Side-chain edits in a nanobody against a DUF2283 domain-containing protein

The nanobody covered a surface of its target, a DUF2283 domain-containing protein, built mostly from beta strands, with a few loop residues alongside. This surface mixed acidic side chains with hydrophobic ones, chiefly isoleucine and phenylalanine.

Target sequence: MEIKYAKDIDILNIELEPGNFEYSEELAEGIILDIGHDGEILSIEIFDVSKRLEEEVTQKIAQKYLAPA

Starting nanobody: QVQLVESGGGLVQAGGSLRLSCAASGFVFSYAIMGWYRQAPGKQRELVAAITGDGVTVYGDSVKGRFTISRGNAKNTVYLQMNSLSVEDTAVYYCARAKPGSDGGGFDEDRALWGQGTQVTVSS

The predicted pose of the binder on its target:
């Protein structure tokens, strides 16, 4: 599992497992699942992270998962 | 099933303009990061432009000021307006659905979904 936060575009990307992409599904507004051919969840993308979470929580995510510039 | 279908390529004289389109299906387009990449013979594929779901744009240094990326979410289509074309712009242009990358604030090309490409040829 690999977690990356792209602060400049405010996207949290969670890569759960490798696989062949089949389709994507919107689980909720701004929460997108990528689904593989075998029905596995490949990734979860969370958009507008800073608008969904308290500033303190977003800062903790950025400190731990911020992608290097 | 994912489809990324590029169109609008062709032959154009130097100094001319061309507009590429990419029709997309099989994924959630409105949130997707969409991009154009190009590959000339004997060269590595390079980012031309990318646009986020909410309209943030990134351009490669060699095309800044000449190319404009845009998107039409109602039509699930991404566009590349190419002005002031030169011979160095000759390449196969690929539409992509990109993923956020960790390298230098760029995009993860290994996890991208790719179109088949459209040829752009600029004659002198």
């Amino acid at each position: 599992m690999e977690i990356k936060y792209a602060k400049d575009i405010d996207i949290l990307n969670i890569e759960l497992e490798p696989g062949n992409f089949e389709y994507s599904e919107e689980l909720a507004e701004g929460i997108i699942l990528d689904i593989g051919h075998d029905g596995e969840i490949l990734s979860i993308e969370i958009f507008d992270v800073s608008k969904r979470l308290e500033e303190e929580v977003t800062q903790k995510i950025a400190q731990k998962y911020l992608a290097p510039a | 099933q994912v489809q990324l279908v590029e169109s609008g390529g062709g032959l154009v004289q130097a100094g001319g303009s061309l507009r590429l389109s990419c029709a997309a299906s099989g994924f959630v387009f409105s949130y997707a990061i969409m991009g154009w990449y190009r590959q000339a013979p004997g060269k590595q594929r390079e980012l031309v432009a990318a646009i986020t779901g909410d309209g943030v744009t990134v351009y490669g240094d060699s095309v800044k000021g000449r190319f404009t990326i845009s998107r039409g979410n109602a039509k699930n289509t991404v566009y590349l307006q190419m002005n002031s074309l030169s011979v160095e712009d000759t390449a196969v242009y690929y539409c992509a659905r990109a993923k956020p990358g960790s390298d230098g604030g760029g995009f993860d090309e290994d996890r991208a979904l790719w179109g088949q490409g459209t040829q752009v040829t600029v004659s002198s």

All structures and binding changes described here were computed predictions, not experimental observations. Residues are numbered sequentially along each chain, without an antibody numbering scheme.

In the starting complex, the binder's CDR1 loop lay against target F21, S24, I32 and F47, while CDR2 touched target I9. CDR3 covered target A6 and I11 and paired its basic side chains with target E2, E15, D34 and E45. Each variant was made from, and compared with, the parent sequence, meaning the best design up to that point. All edits were in the binder.

Variant 1. Y31→N and I33→T were made together in CDR1. Y31 had rested against target G30, I32 and F47 and hydrogen-bonded to the G30 backbone, while I33 had touched target I11. The pair was predicted to be very harmful, and the variant could not be placed reliably on the target. Both edits put a smaller, polar side chain against a hydrophobic surface, so either could have been responsible.

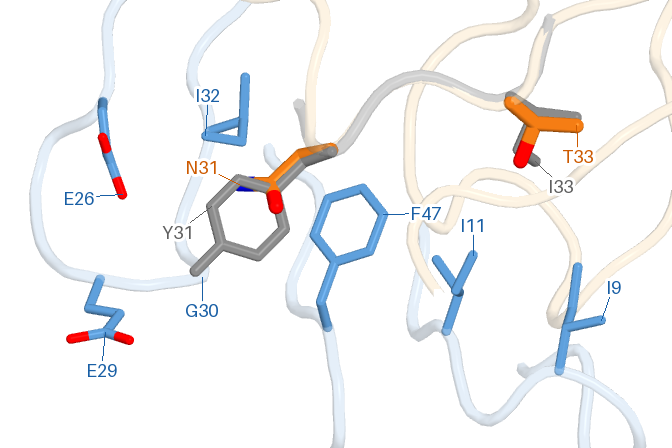
Y31→N and I33→T near target I11, G30, I32 and F47, with old side chains in gray, new ones in orange and target residues in blue. In every panel, a dashed line is a polar contact in that particular model; the description keeps to bonds found in a majority of the models.

Variant 2. A98→L and D103→G changed CDR3, where A98 had no consistent target contact and D103 only grazed target P68. These edits were predicted to be helpful, and both entered the parent sequence. Neither new residue held a contact with the target, although binder R111 was no longer close to the like charge of target K4. Removing an aspartate near an acidic protein may have helped, but the contacts gave no clear explanation.

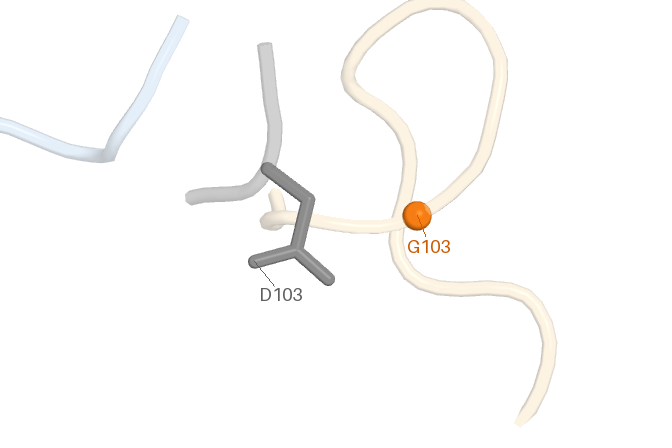
D103→G, with no target residue near enough to be drawn.

Variant 3. V28→T was paired with G101→T. V28 had lain against target S24, E25 and I32, with a backbone hydrogen bond to S24, and G101 had brushed target K4 and P68. The prediction was that the pair would be severely harmful, and no dependable bound structure emerged. Threonine resembles valine in shape but is more polar, and it allows fewer backbone conformations than glycine. Either difference could have mattered.

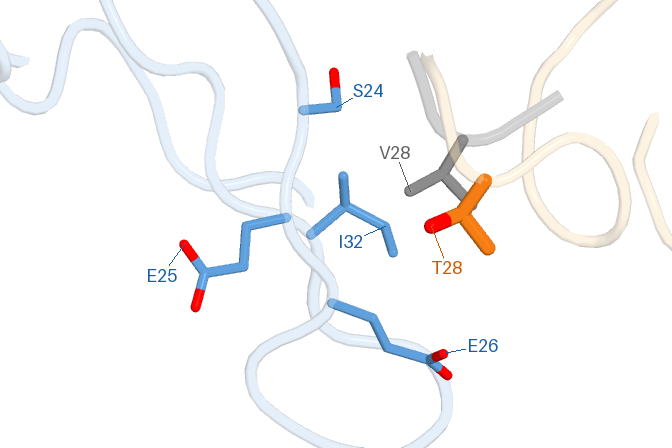
V28→T beside target S24, E25, E26 and I32.

Variant 4. P100→H replaced a CDR3 proline that had sat on target A6 and I11. By itself, this edit was predicted to be very harmful. The binder's position became uncertain, possibly because a bulky, polar imidazole ring fitted poorly against those two nonpolar side chains.

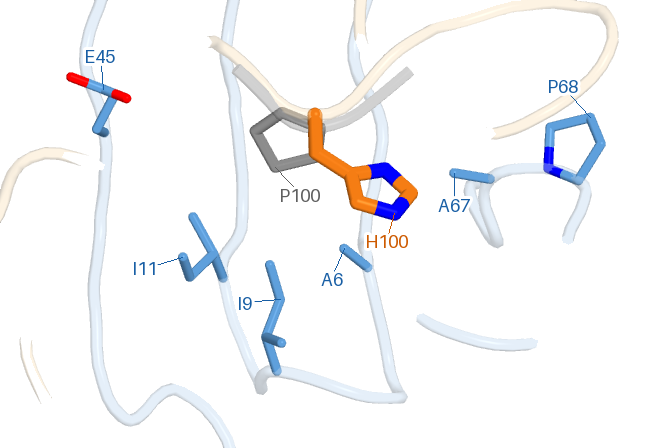
P100→H among target A6, I9, I11 and E45.

Variant 5. R97→H altered the start of CDR3, where the arginine had formed a salt bridge with target D34. The predicted effect was strongly harmful, leaving no trustworthy model of the complex. Histidine is shorter than arginine and mostly uncharged at neutral pH, so it probably lacked both the reach and the charge to pair with the aspartate.

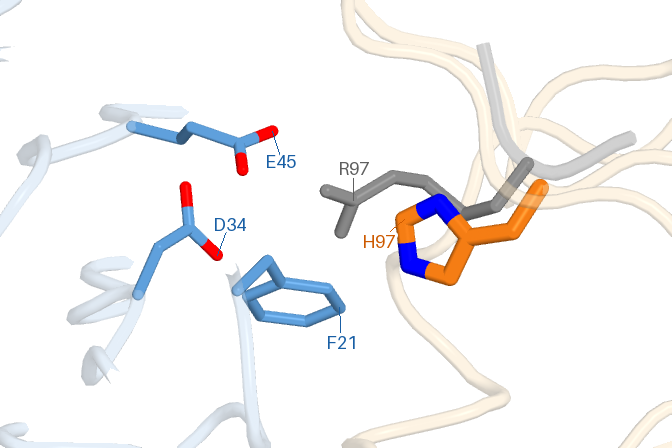
R97→H with target F21, D34 and E45.

Variant 6. F27→L and Y31→V exchanged two CDR1 aromatic residues for aliphatic ones. F27 had leaned on target F21, and Y31 on target G30, I32 and F47. Together they were predicted to be highly harmful, and the binding arrangement was left unresolved. Both replacements were hydrophobic, which suggested that size or shape also mattered at one or both sites.

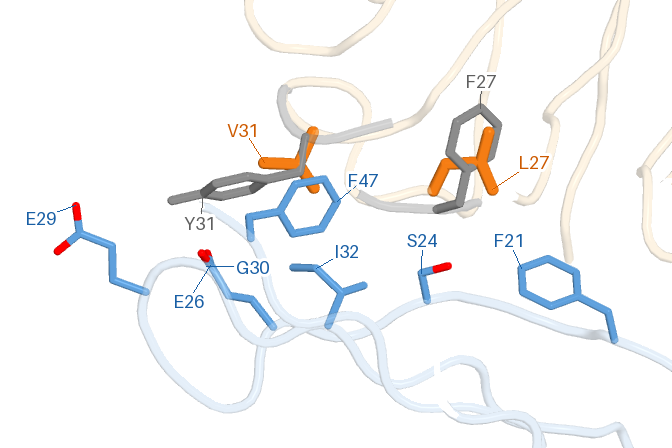
F27→L and Y31→V near target F21, G30, I32 and F47.

Variant 7. V28→L and Y31→F changed two residues that had shared target I32 and made hydrogen bonds to target S24 and G30, respectively. The combination was predicted to be very harmful, with no reliable complex to inspect. Leucine may have crowded the space that valine filled, and phenylalanine lacks the tyrosine hydroxyl for hydrogen bonding. The two effects could not be separated, but chemical similarity had evidently been no guarantee of tolerance.

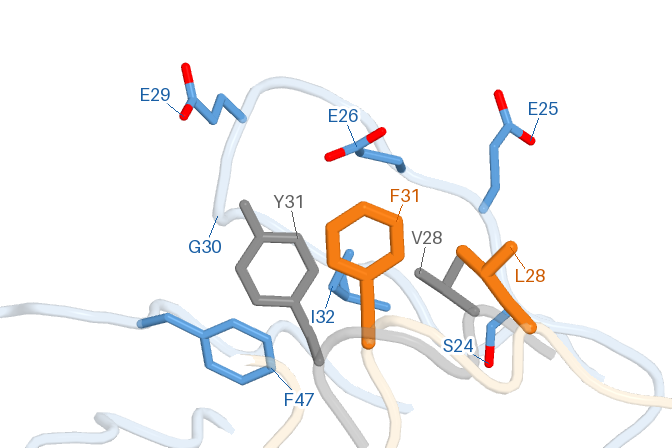
V28→L and Y31→F against target S24, G30, I32 and F47.

Variant 8. Y31→T changed only the tyrosine that had covered target I32 and F47 and bonded to the backbone of target G30. This single edit was predicted to be severely harmful, and the binder had no well-defined placement. Threonine kept a hydroxyl, but on a side chain probably too short to reach the target backbone or cover the hydrophobic patch.

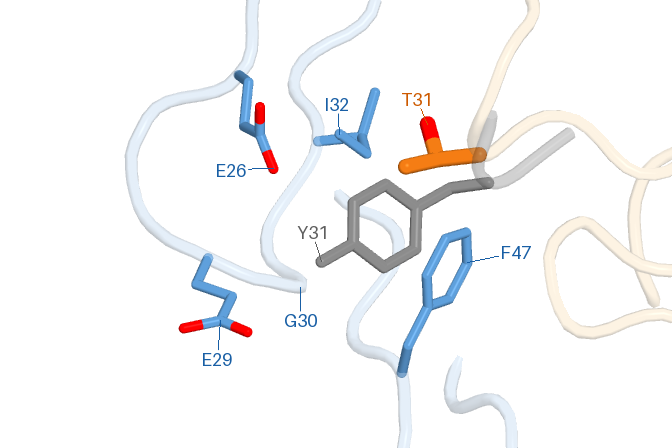
Y31→T facing target E26, G30, I32 and F47.

Variant 9. K99→Q replaced a lysine that had formed salt bridges with target E15 and D34, hydrogen-bonded to target N13 and S43, and lain along target E45. It was predicted to be very harmful, and no credible bound arrangement remained. Glutamine can make hydrogen bonds but carries no charge, so the likely cost was leaving a cluster of carboxylates without its central positive partner.

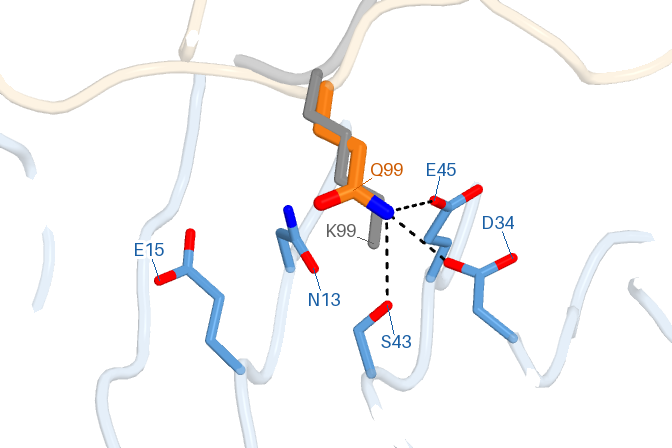
K99→Q amid target N13, E15, D34, S43 and E45.

Variant 10. G26→S added a small side chain where glycine had only skimmed target F21 through S24. The edit was predicted to be helpful and was carried into the parent sequence. S26 touched target Y23 and made a backbone-to-backbone hydrogen bond with target S24, which may have secured CDR1 along that strand. Elsewhere, binder Q3 replaced V2 and F27 against target F21, and binder D108 gained a salt bridge with target K4, so the benefit need not have been purely local.

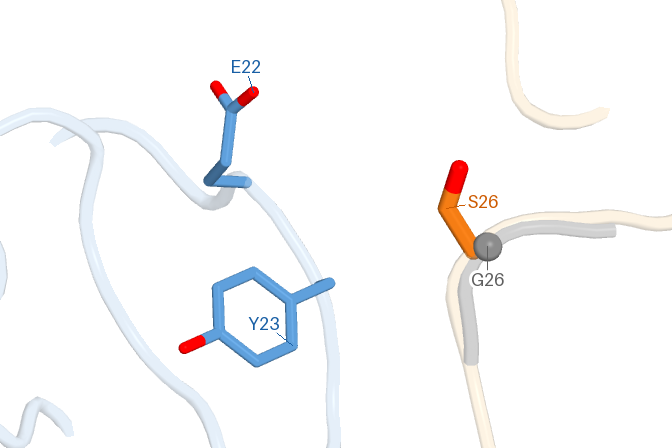
G26→S next to target E22 and Y23.

Variant 11. G104→L and R111→P were combined in CDR3. G104 had made glancing contact with target D8, while R111 had formed salt bridges with target E2 and E15. A strongly harmful effect was predicted, and the complex could not be modelled with confidence. Lost charge pairing was one possible cause, but removing a glycine and adding a proline could also have distorted the loop.

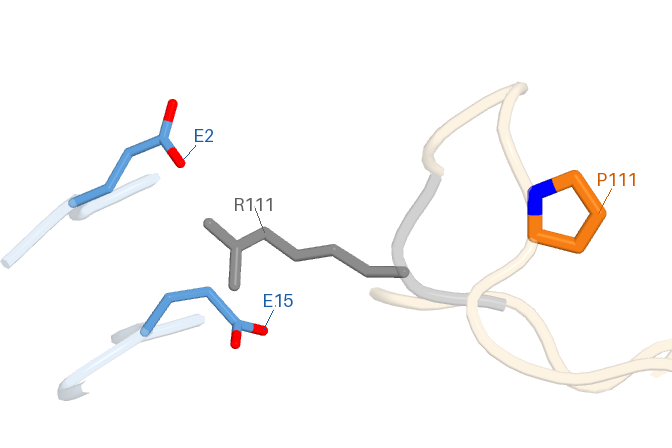
R111→P, shown superimposed, with target E2 and E15.

Variant 12. P100→V put a branched aliphatic residue in place of the proline on target A6 and I11. This was predicted to be very helpful, and V100 joined the parent sequence. Valine kept both contacts, added one with target K4 and made a backbone hydrogen bond to target N13. Unlike proline, it has a backbone NH to donate, and unlike histidine it is compact and nonpolar, which together probably explained the gain. Binder V56 also reached target I9, although S26 lost its contact with target Y23, and D108 traded its salt bridge for a position near the like charge of target E2.

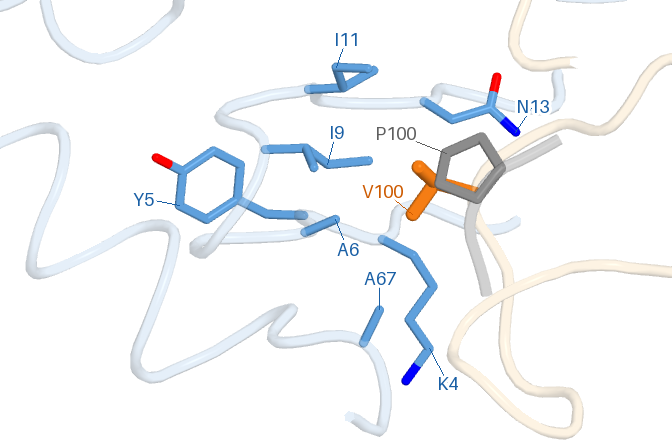
P100→V among target K4, A6, I11 and N13.

Variant 13. G101→S changed the next residue, a glycine in marginal contact with target K4, A67 and P68. The edit was predicted to be highly harmful. S101 hardly touched target K4, and binder V100 lost its contact with that residue. Binder V56 also left target I9, while K99 exchanged packing against target N13 for a hydrogen bond. Glycine may have permitted a loop conformation that seated its neighbours well, an idea also consistent with variant 3.

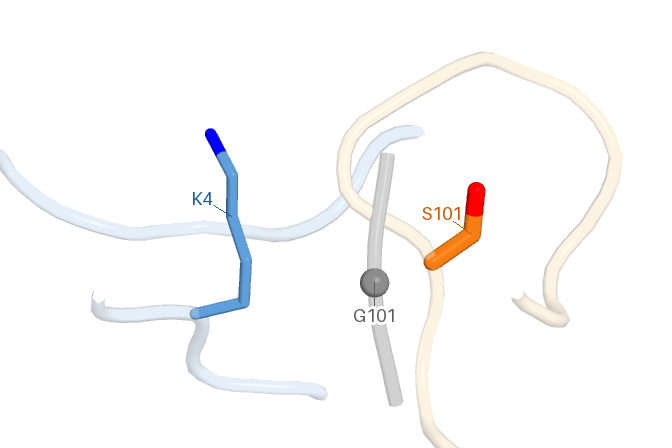
G101→S beside target K4.

Variant 14. V28→N placed an amide where valine had contacted target S24, E25 and I32. It was predicted to be harmful. N28 touched only target S24 and lacked the backbone hydrogen bond to it. The hydrogen bonds from binder S26 to target S24 and from binder Y31 to target G30 also disappeared, despite some new packing on target F21 and E26. A nonpolar side chain on target I32 thus seemed to help align CDR1 as a whole.

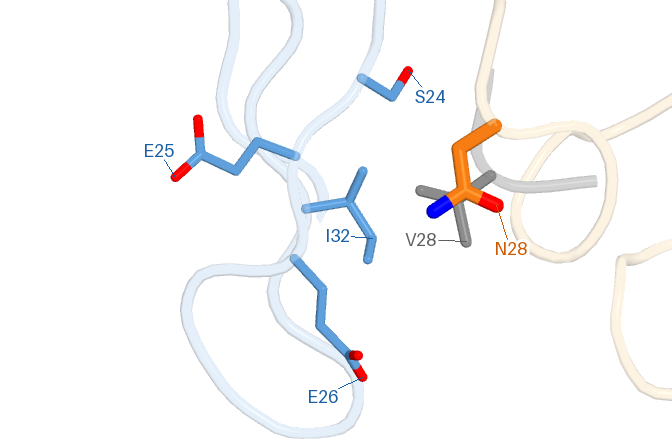
V28→N near target S24, E25, E26 and I32.

Variant 15. Y31→Q replaced the tyrosine on target G30, I32 and F47, which in this parent sequence hydrogen-bonded to target E26 as well as the G30 backbone. The predicted effect was harmful. Q31 retained the bond to target E26 and the contacts with I32 and F47, but lost both interactions with G30. Glutamine was apparently long enough to do part of the tyrosine's job, which may explain why it cost less than threonine had in an earlier parent sequence.

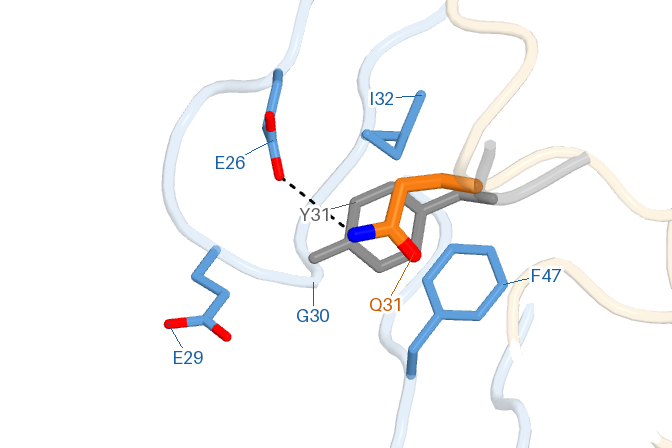
Y31→Q with target E26, G30, I32 and F47.

Variant 16. S26→G restored the starting glycine and was accompanied by R111→N. S26 had shared a backbone hydrogen bond with target S24, and R111 had paired with target E2 and E15. The two edits were predicted to be helpful, and both were kept in the parent sequence. G26 and N111 made only faint contacts, while binder V2 and F27 returned to target F21 in place of Q3. That repacking may have contributed, but the contacts did not readily explain the gain, and neither edit could be credited alone. The R111 salt bridges were dispensable here, suggesting that variant 11 had suffered more from its proline or leucine than from lost charge.

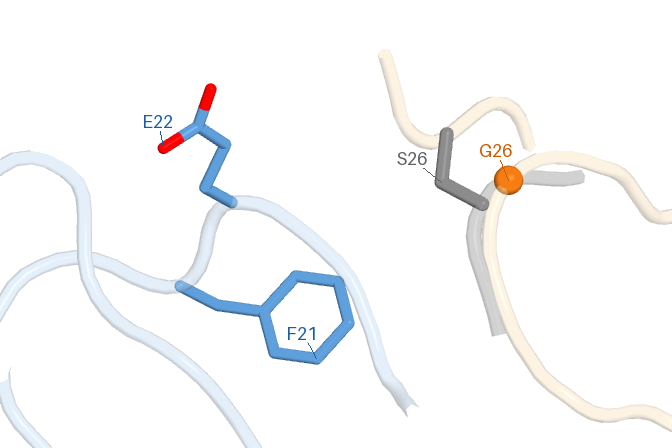
S26→G beside target F21 and E22.

Variant 17. G26→Y and V100→Y introduced two tyrosines. G26 had lightly touched target F21 through S24, whereas V100 had rested on target K4, A6 and I11 and bonded to target N13. The pair was predicted to be very harmful, and no convincing complex was obtained. Crowding at position 100 would agree with the histidine result, although the ring at position 26 might also have interfered.

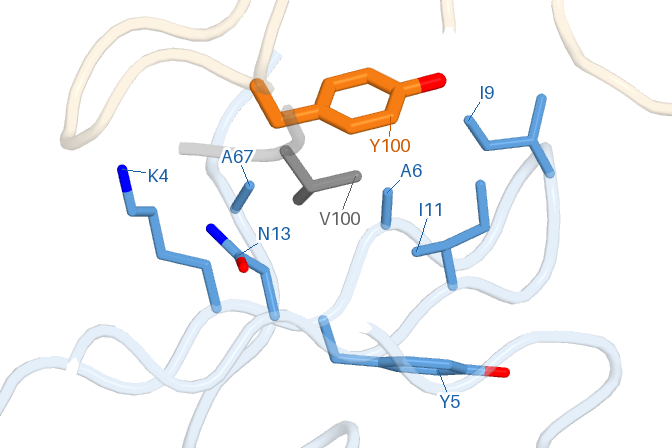
V100→Y among target K4, A6, I11 and N13.

Variant 18. I33→M and R97→F changed the isoleucine on target I11 and the arginine paired with target D34. They were predicted to be severely harmful, leaving the binder's placement in doubt. Phenylalanine cannot form a salt bridge, so the loss of R97 was a plausible cause, as in variant 5. The effect of methionine alone remained unknown.

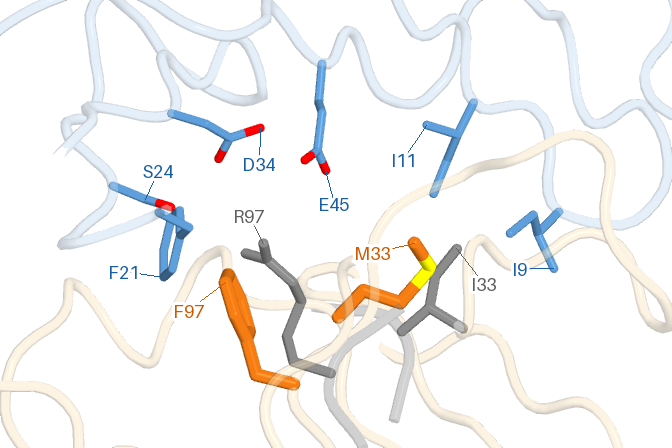
I33→M and R97→F near target I9, I11, F21 and D34.

The best design overall was variant 16, which carried A98→L, P100→V, D103→G and R111→N. It was predicted to be far better than the starting nanobody, and its interface was modelled with confidence.

Final sequence: QVQLVESGGGLVQAGGSLRLSCAASGFVFSYAIMGWYRQAPGKQRELVAAITGDGVTVYGDSVKGRFTISRGNAKNTVYLQMNSLSVEDTAVYYCARLKVGSGGGGFDEDNALWGQGTQVTVSS

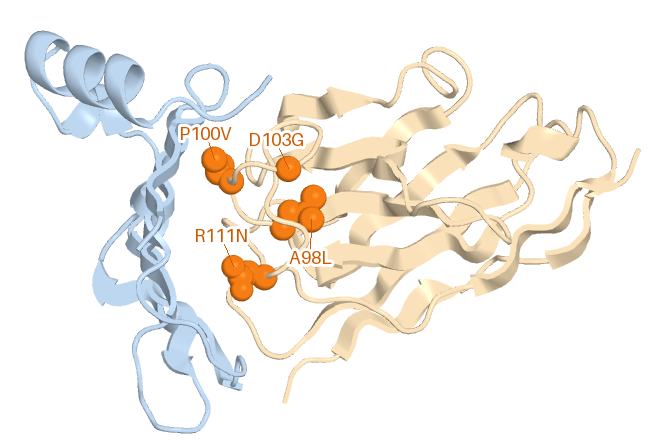
The whole final complex, with the target in pale blue, the binder in pale orange and side chains that differ from the start as orange spheres.

Against this target, the predictions favored positive charge at the acidic cluster, with binder R97 paired to target D34 and binder K99 to target E15 and D34. Beside these, they favored a compact hydrophobic residue with a free backbone NH at position 100, where valine covered target A6 and I11, followed by glycine at 101. In CDR1, they preferred valine at 28 against target I32 and tyrosine at 31, which spanned target I32 and F47 and reached the G30 backbone. Binder F27 and I33 supplied further hydrophobic contacts, although neither was edited alone.

The predictions disfavored removing the charge at binder position 97 or 99, shortening 31, making 28 polar, placing an aromatic ring at 100 or adding a side chain at 101. Positions 26, 98, 103 and 111 left more room for change, with small or medium uncharged residues appearing at each in a favored variant.